# A helical minibinder against ComFB

The starting design is a 74-residue minibinder that lays two helices against the competence protein ComFB from Anaerovibrio.

Target sequence: MVDIMAGKLTSDMLKDLTVTNVMEMVVDEQFPIVMQKFPGACCCTQCLSDIKALALNNLKPHYVSSDRGNLFERINTSDMMVKVDVLRAMTEAAEKVTRNPRHE

Starting binder: DEEEEIYKEMIDFFLSAYIFLLRANRNGSDKIYRFFRAFMERFREAYEKKEDIKYLILNALGKLAKLVGSIFRQ

Binder helix 1 runs past the target's Lys37 and Phe38 toward Thr91, Glu92 and Glu95. Helix 2 covers the target's Met80, Met81 and Val84 and forms salt bridges with Asp85 and Arg88. Every structure and binding effect described here is predicted by computation, not measured. Each step alters the baseline, the best design up to that point.

## Helix 2 and the charged rim

Step 1 combines D12N, Y33R and R44K. Binder Asp12 forms a salt bridge and backbone hydrogen bond with target Lys37. Tyr33 lies against target Val84 and Arg88 and hydrogen-bonds to Asp85, while Arg44 grazes Met80 and Met81. The variant is predicted to bind far more weakly and has no reliable placement. Trading an aromatic ring for a positive charge beside Arg88 may be costly, but the changes cannot be separated.

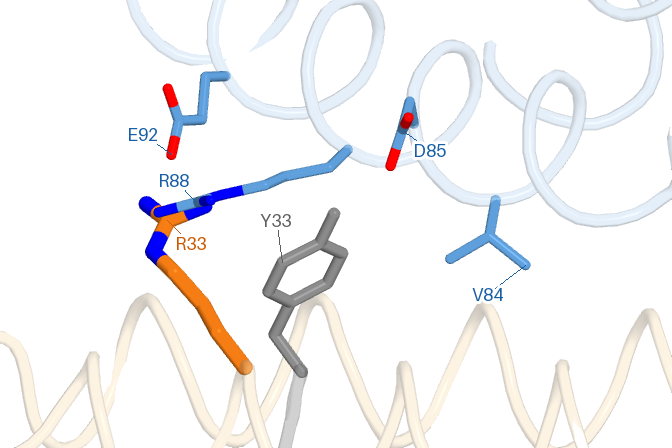
Y33R overlaid on the baseline pose near target Val84, Asp85, Arg88 and Glu92, with the old side chain gray, the new one orange and target residues blue. Here and below, any dashes link polar atoms that lie close in one sampled model; the text counts only contacts that most of the models share.

Step 2 makes R23H and D30R. Binder Arg23 pairs with target Glu95, close to the like-charged Arg99, and Asp30 pairs with target Arg88. Predicted binding is reduced. His23 hydrogen-bonds to Glu95 and Arg99, but Arg30 finds no stable partner. Both salt bridges are gone, and Arg88 probably repels the reversed charge.

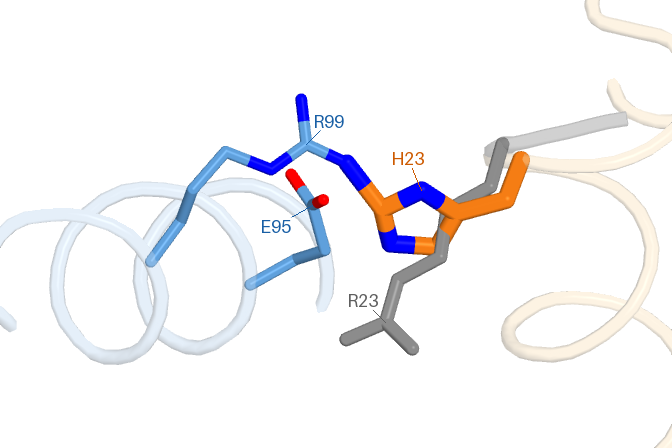
R23H beside target Glu95 and Arg99.

## Target Lys37 and the binder's loop

Step 3 pairs D12N with S16D, where binder Asp12 holds target Lys37 by a salt bridge and Ser16 hydrogen-bonds to it. Predicted binding is improved, and this becomes the baseline. Asn12 hydrogen-bonds to the lysine, Asp16 takes over the salt bridge, and both rest against it. The negative charge may be better placed one helical turn along.

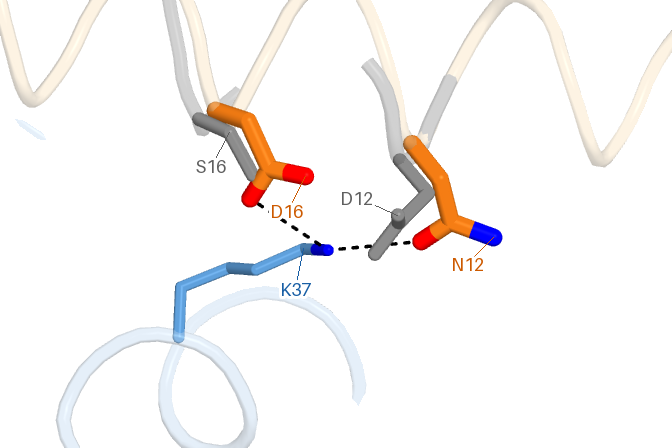
D12N and S16D around target Lys37.

Step 4 makes R26P and R34E. Arg26, in the binder's loop, forms a salt bridge with target Glu92, while Arg34 has no lasting contact. The variant underperforms in silico. Neither new residue engages the target. The lost ion pair is a likely cause, and proline may also constrain the loop.

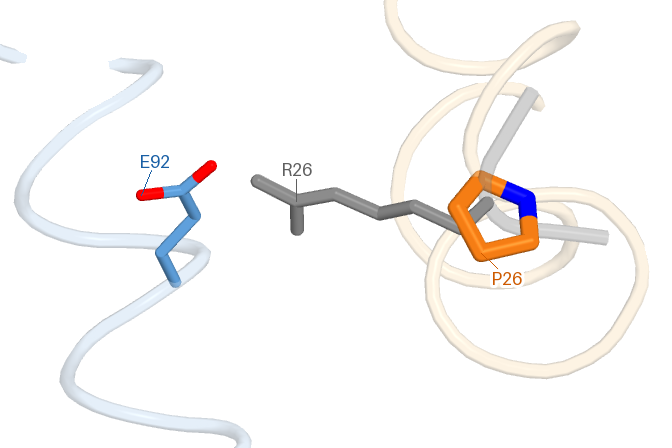
R26P near target Glu92.

## The surface around target Val84 and Asp85

Step 5 brings together Y33R, R37L and F43L. Binder Tyr33 contacts target Asp85 and Arg88, Arg37 lies across Met81 and Val84 while pairing with Asp85, and Phe43 touches Met80. Predicted binding is sharply reduced. The binder shifts: Leu37 keeps the hydrophobic contacts, but Arg33 only skims the surface and Leu43 disengages. Binder Tyr18 moves onto target Val84 and Leu87, while Asn12 loses its hydrogen bond to Lys37. Arginine appears to replace the ring's packing poorly.

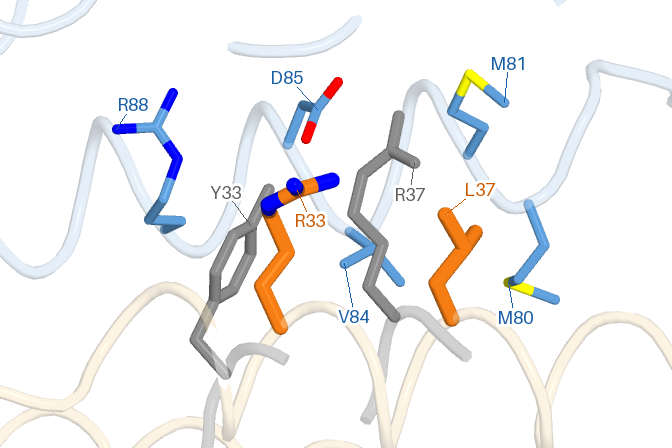
R37L and Y33R with target Met80, Met81, Val84, Asp85 and Arg88.

Step 6 tries F20D with Y33R. Binder Phe20 makes no persistent contact, whereas Tyr33 touches target Asp85 and Arg88. This is expected to be a much weaker binder. Its position on the target is unresolved, so there are no contacts to interpret, though Y33R is again present.

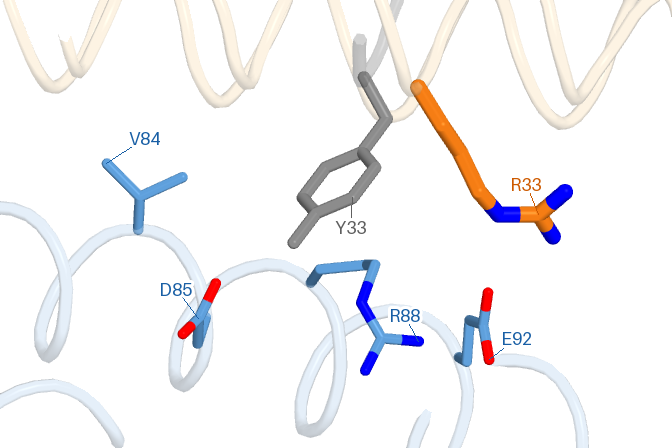
Y33R overlaid on the baseline pose near target Val84, Asp85, Arg88 and Glu92.

Step 7 makes Y33R and R37L, replacing the binder tyrosine that hydrogen-bonds to target Asp85 and the arginine that pairs with it. The combination is computed to be highly unfavorable, with no dependable pose. Moving the positive charge one turn back apparently cannot make up for the tyrosine.

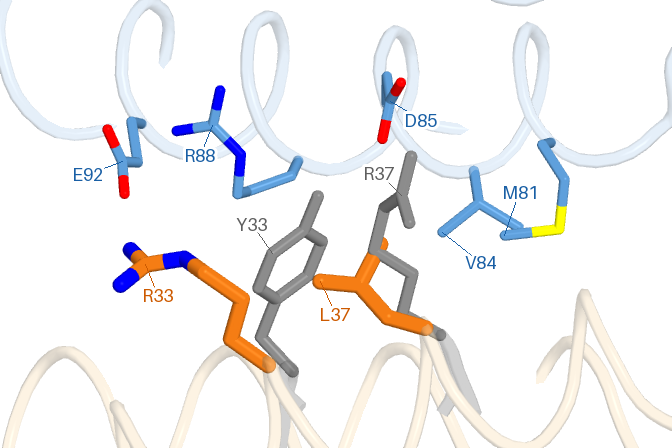
Y33R and R37L overlaid on the baseline pose near target Met81, Val84, Asp85, Arg88 and Glu92.

Step 8 joins Y33R to R34E. Binder Tyr33 rests on target Arg88 and bonds to Asp85, while Arg34 stays clear of the target. The variant is predicted to bind far more weakly and fails to dock convincingly. R34E accompanied a smaller loss in step 4, so suspicion falls mainly on Y33R.

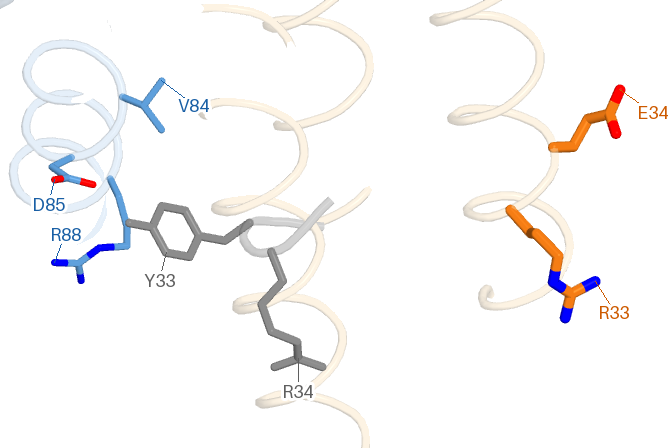
Y33R and R34E overlaid on the baseline pose near target Val84, Asp85 and Arg88.

## Packing along both helices

Step 9 makes I11G, R26T and Y47L. In the baseline, binder Ile11 touches target Leu87, Arg26 pairs with Glu92, and Tyr47 touches Met80. Predicted binding is reduced. None of the replacements holds a contact, although binder Glu3 and Tyr7 gain some. Lost packing and the missing salt bridge probably outweigh those gains, and glycine may loosen the helix.

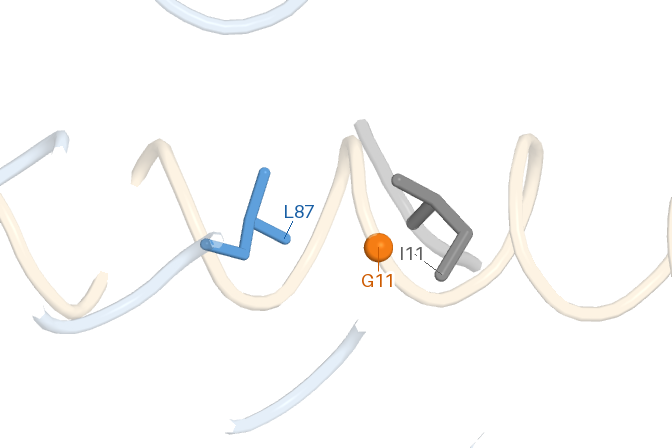
I11G near target Leu87.

Step 10 combines D16Q, Y18F and F43I. Binder Asp16 pairs with target Lys37, Tyr18 lies on Arg88, Thr91 and Glu92 with a hydrogen bond to the last, and Phe43 touches Met80. The variant underperforms badly in silico. The binder slides, placing Phe18 on target Val84, Leu87 and Arg88. Gln16 merely brushes Lys37 and its neighbors, and Ile43 loses contact. Removing a charge and a hydroxyl plausibly takes away polar anchors that set the helix's position.

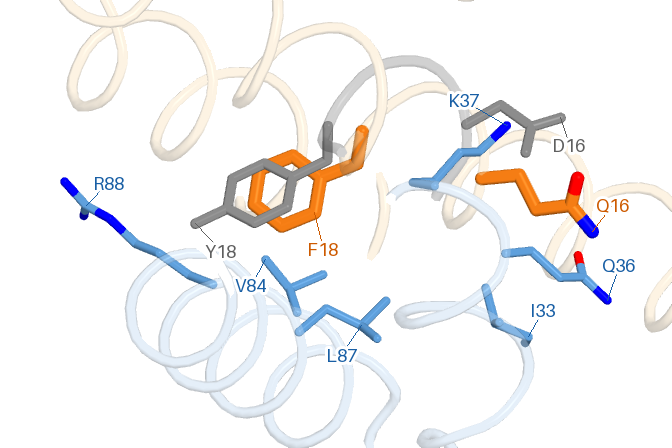
Y18F and D16Q with target Ile33, Gln36, Lys37, Val84, Leu87 and Arg88, the old binder overlaid on the new pose.

Step 11 makes I19W, Y33W and F36M. Binder Ile19 sits against target Lys37, Phe38 and Thr91, Tyr33 against Asp85 and Arg88, and Phe36 against Val84. This is expected to be a far weaker binder, and no credible complex emerges. The tryptophans may be too bulky for these central positions.

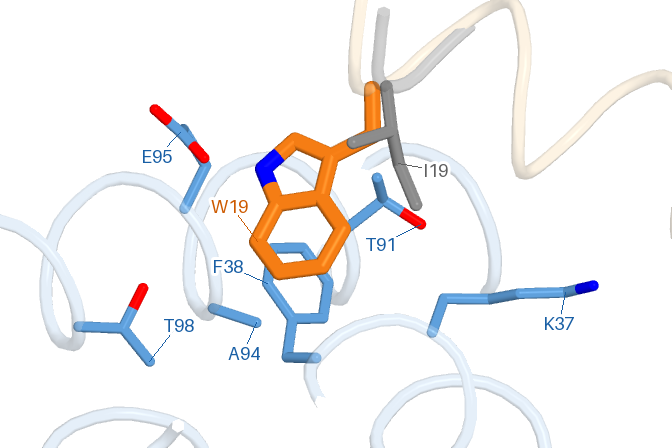
I19W overlaid on the baseline pose near target Lys37, Phe38, Thr91, Ala94, Glu95 and Thr98.

Step 12 tries L22A, E41D and R44Y. Binder Leu22 leans on target Glu92 and Glu95, Glu41 leans on Met81, and Arg44 now pairs with Asp79. Predicted binding is greatly reduced, and the placement is uncertain. Shortening two side chains and removing an ion pair could each contribute.

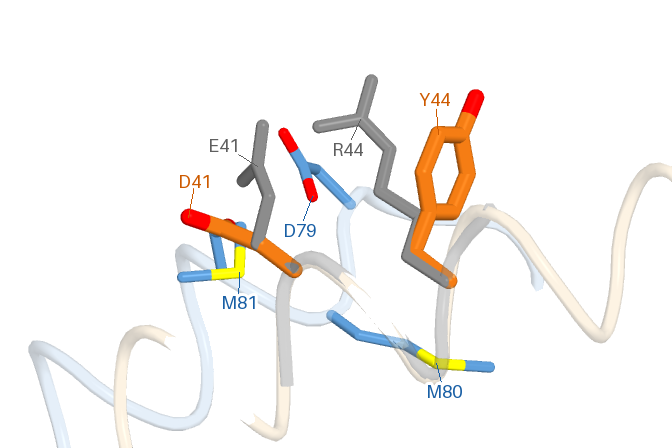
R44Y and E41D overlaid on the baseline pose near target Asp79, Met80 and Met81.

Step 13 makes F36Y, R44Q and Y47W, at binder positions that contact target Val84, Asp79 and Met80, respectively. The set is computed to be unfavorable. Tyr36 stays on Val84, but Gln44 only brushes the surface and Trp47 makes no lasting contact. The loss probably comes from that end of helix 2, where both the salt bridge and Tyr47's packing disappear.

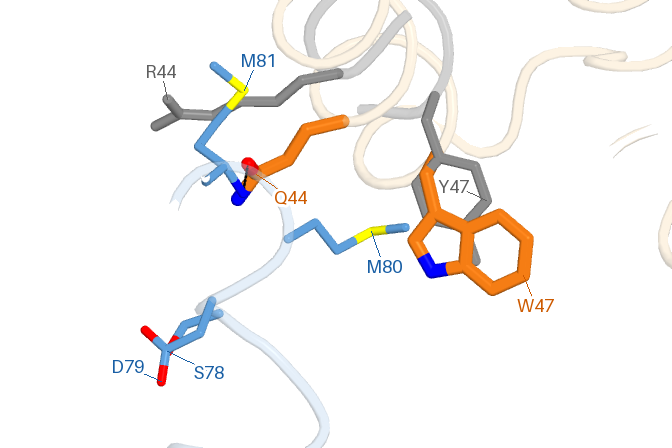
R44Q and Y47W near target Ser78, Asp79, Met80 and Met81.

## Helix 1 between target Lys37 and Leu87

Step 14 combines F20D, R23I and R37L. Binder Phe20 has no stable partner, Arg23 pairs with target Glu95, and Arg37 pairs with Asp85 while covering Met81 and Val84. The variant is predicted to bind more tightly and becomes the baseline. The binder settles differently: Asp20 forms a salt bridge with target Lys37, Ile23 rests on Lys37 and Phe38, and Leu37 stays on Met81 and Val84. Binder Tyr18 gains a hydrogen bond to the backbone of target Val84, while Asn12 and Leu15 let go of Lys37.

A second acid and hydrophobic cover for the lysine's long side chain may explain the gain, though no change is isolated. F20D and R37L previously appeared only alongside Y33R, which further implicates it in those losses.

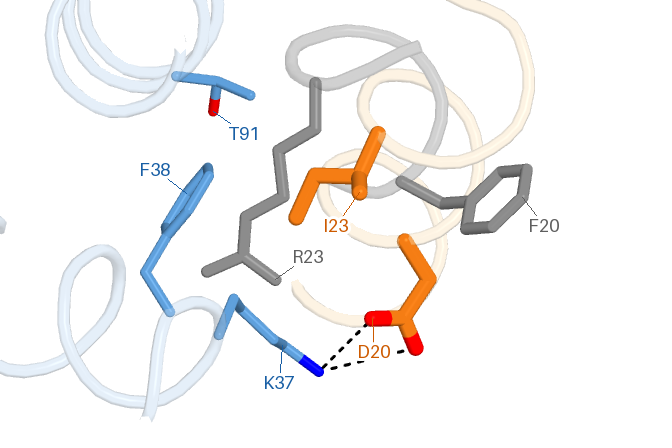
R23I and F20D with target Lys37, Phe38 and Thr91, the old binder overlaid on the new pose.

Step 15 makes Y18M and Y33R. Binder Tyr18 now covers target Val84 and Leu87 and bonds to the Val84 backbone, while Tyr33 lies across Val84, Asp85 and Arg88. Predicted binding is sharply reduced, with no trustworthy pose. Losing both rings probably strips the interface of its central packing.

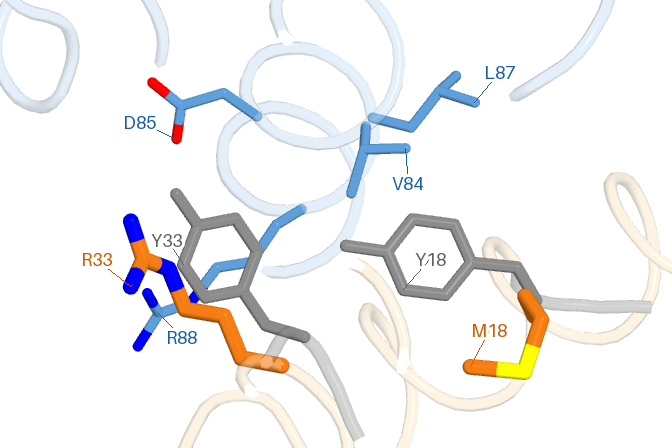
Y33R and Y18M overlaid on the baseline pose near target Val84, Asp85, Leu87 and Arg88.

Step 16 pairs Y18M with F43L. Binder Tyr18 sits on target Val84 and Leu87, while Phe43 no longer contacts the target. The variant is expected to be a much weaker binder and cannot be placed reliably. Position 18 is the likelier cause, although Phe43 could support the binder's fold.

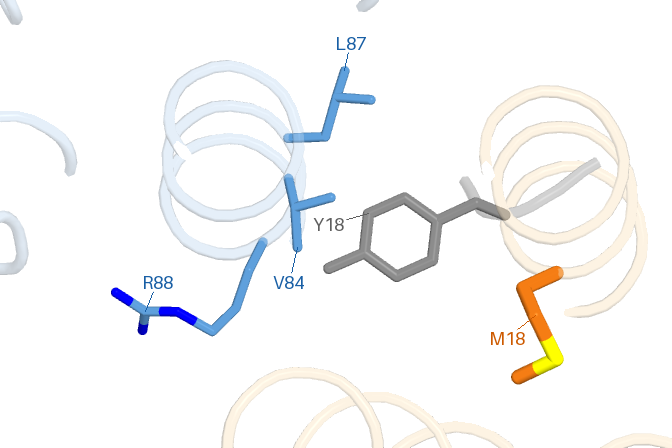
Y18M near target Val84, Leu87 and Arg88.

Step 17 combines Y18M, again replacing the ring on target Val84 and Leu87, with N27K at a binder loop position that has no steady partner. The pair is computed to be strongly unfavorable. Met18 still touches both residues but cannot supply the hydroxyl's backbone hydrogen bond. Lys27 stays free, and binder Tyr33 gains a hydrogen bond to target Asp85. Hydrophobic contact alone seems insufficient at position 18.

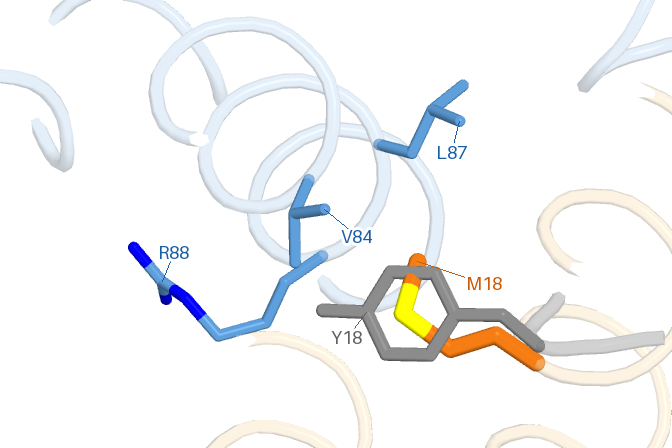
Y18M against target Val84, Leu87 and Arg88.

Step 18 makes D16S, L22A and R26D. Binder Asp16 pairs with target Lys37, Leu22 lies on Arg88 and Thr91, and Arg26 pairs with Glu95 near Arg99. The variant is predicted to bind far more weakly and has no well-defined pose. It gives up salt bridges and packing together, and Glu95 may repel the new aspartate.

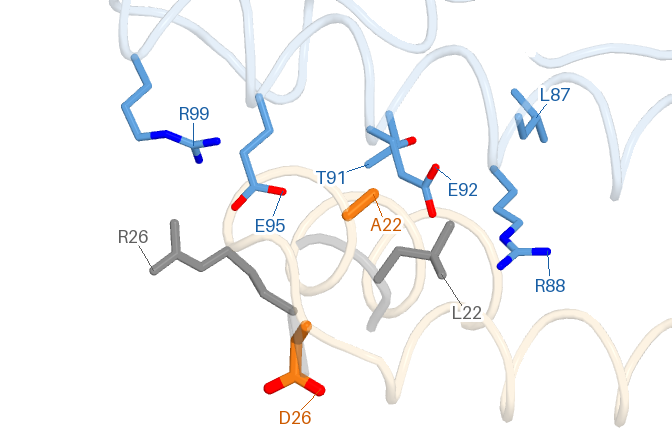
L22A and R26D overlaid on the baseline pose near target Leu87, Arg88, Thr91, Glu92, Glu95 and Arg99.

## The assembled interface

The best design is that of step 14, carrying D12N, S16D, F20D, R23I and R37L. It is predicted to bind much more tightly than the start, with a confidently modelled interface.

Final binder: DEEEEIYKEMINFFLDAYIDLLIANRNGSDKIYRFFLAFMERFREAYEKKEDIKYLILNALGKLAKLVGSIFRQ

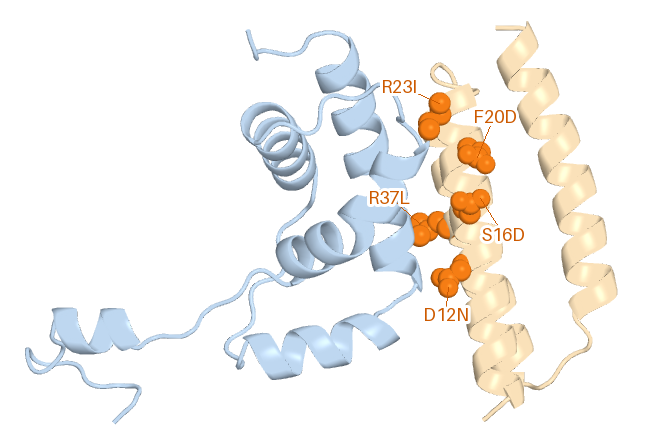
The final complex, with the target pale blue, the binder pale orange and side chains that differ from the start as orange spheres.

The predictions favor hydrophobic cover for the target's Met80, Met81, Val84 and Leu87, supplied by binder Ile11, Leu15, Ile19, Leu37 and Met40. They favor tyrosines at binder positions 18 and 33, the first bonding to the target's Val84 backbone and the second spanning Val84, Asp85 and Arg88, with Leu22 on Arg88 and Thr91.

Around this core, the preferred designs match the target's charges. Target Lys37 takes acids at binder positions 16 and 20, with aliphatic packing from 19 and 23. Target Arg88 takes Asp30, and the acidic Glu92 and Glu95 patch takes Arg26.

Because changes always came in groups, individual assignments remain inferences. With that caveat, the predictions argue against arginine at binder position 33, methionine or phenylalanine at 18, alanine at 22, tryptophans in the center, and removing or reversing the charges at 16, 26 and 30.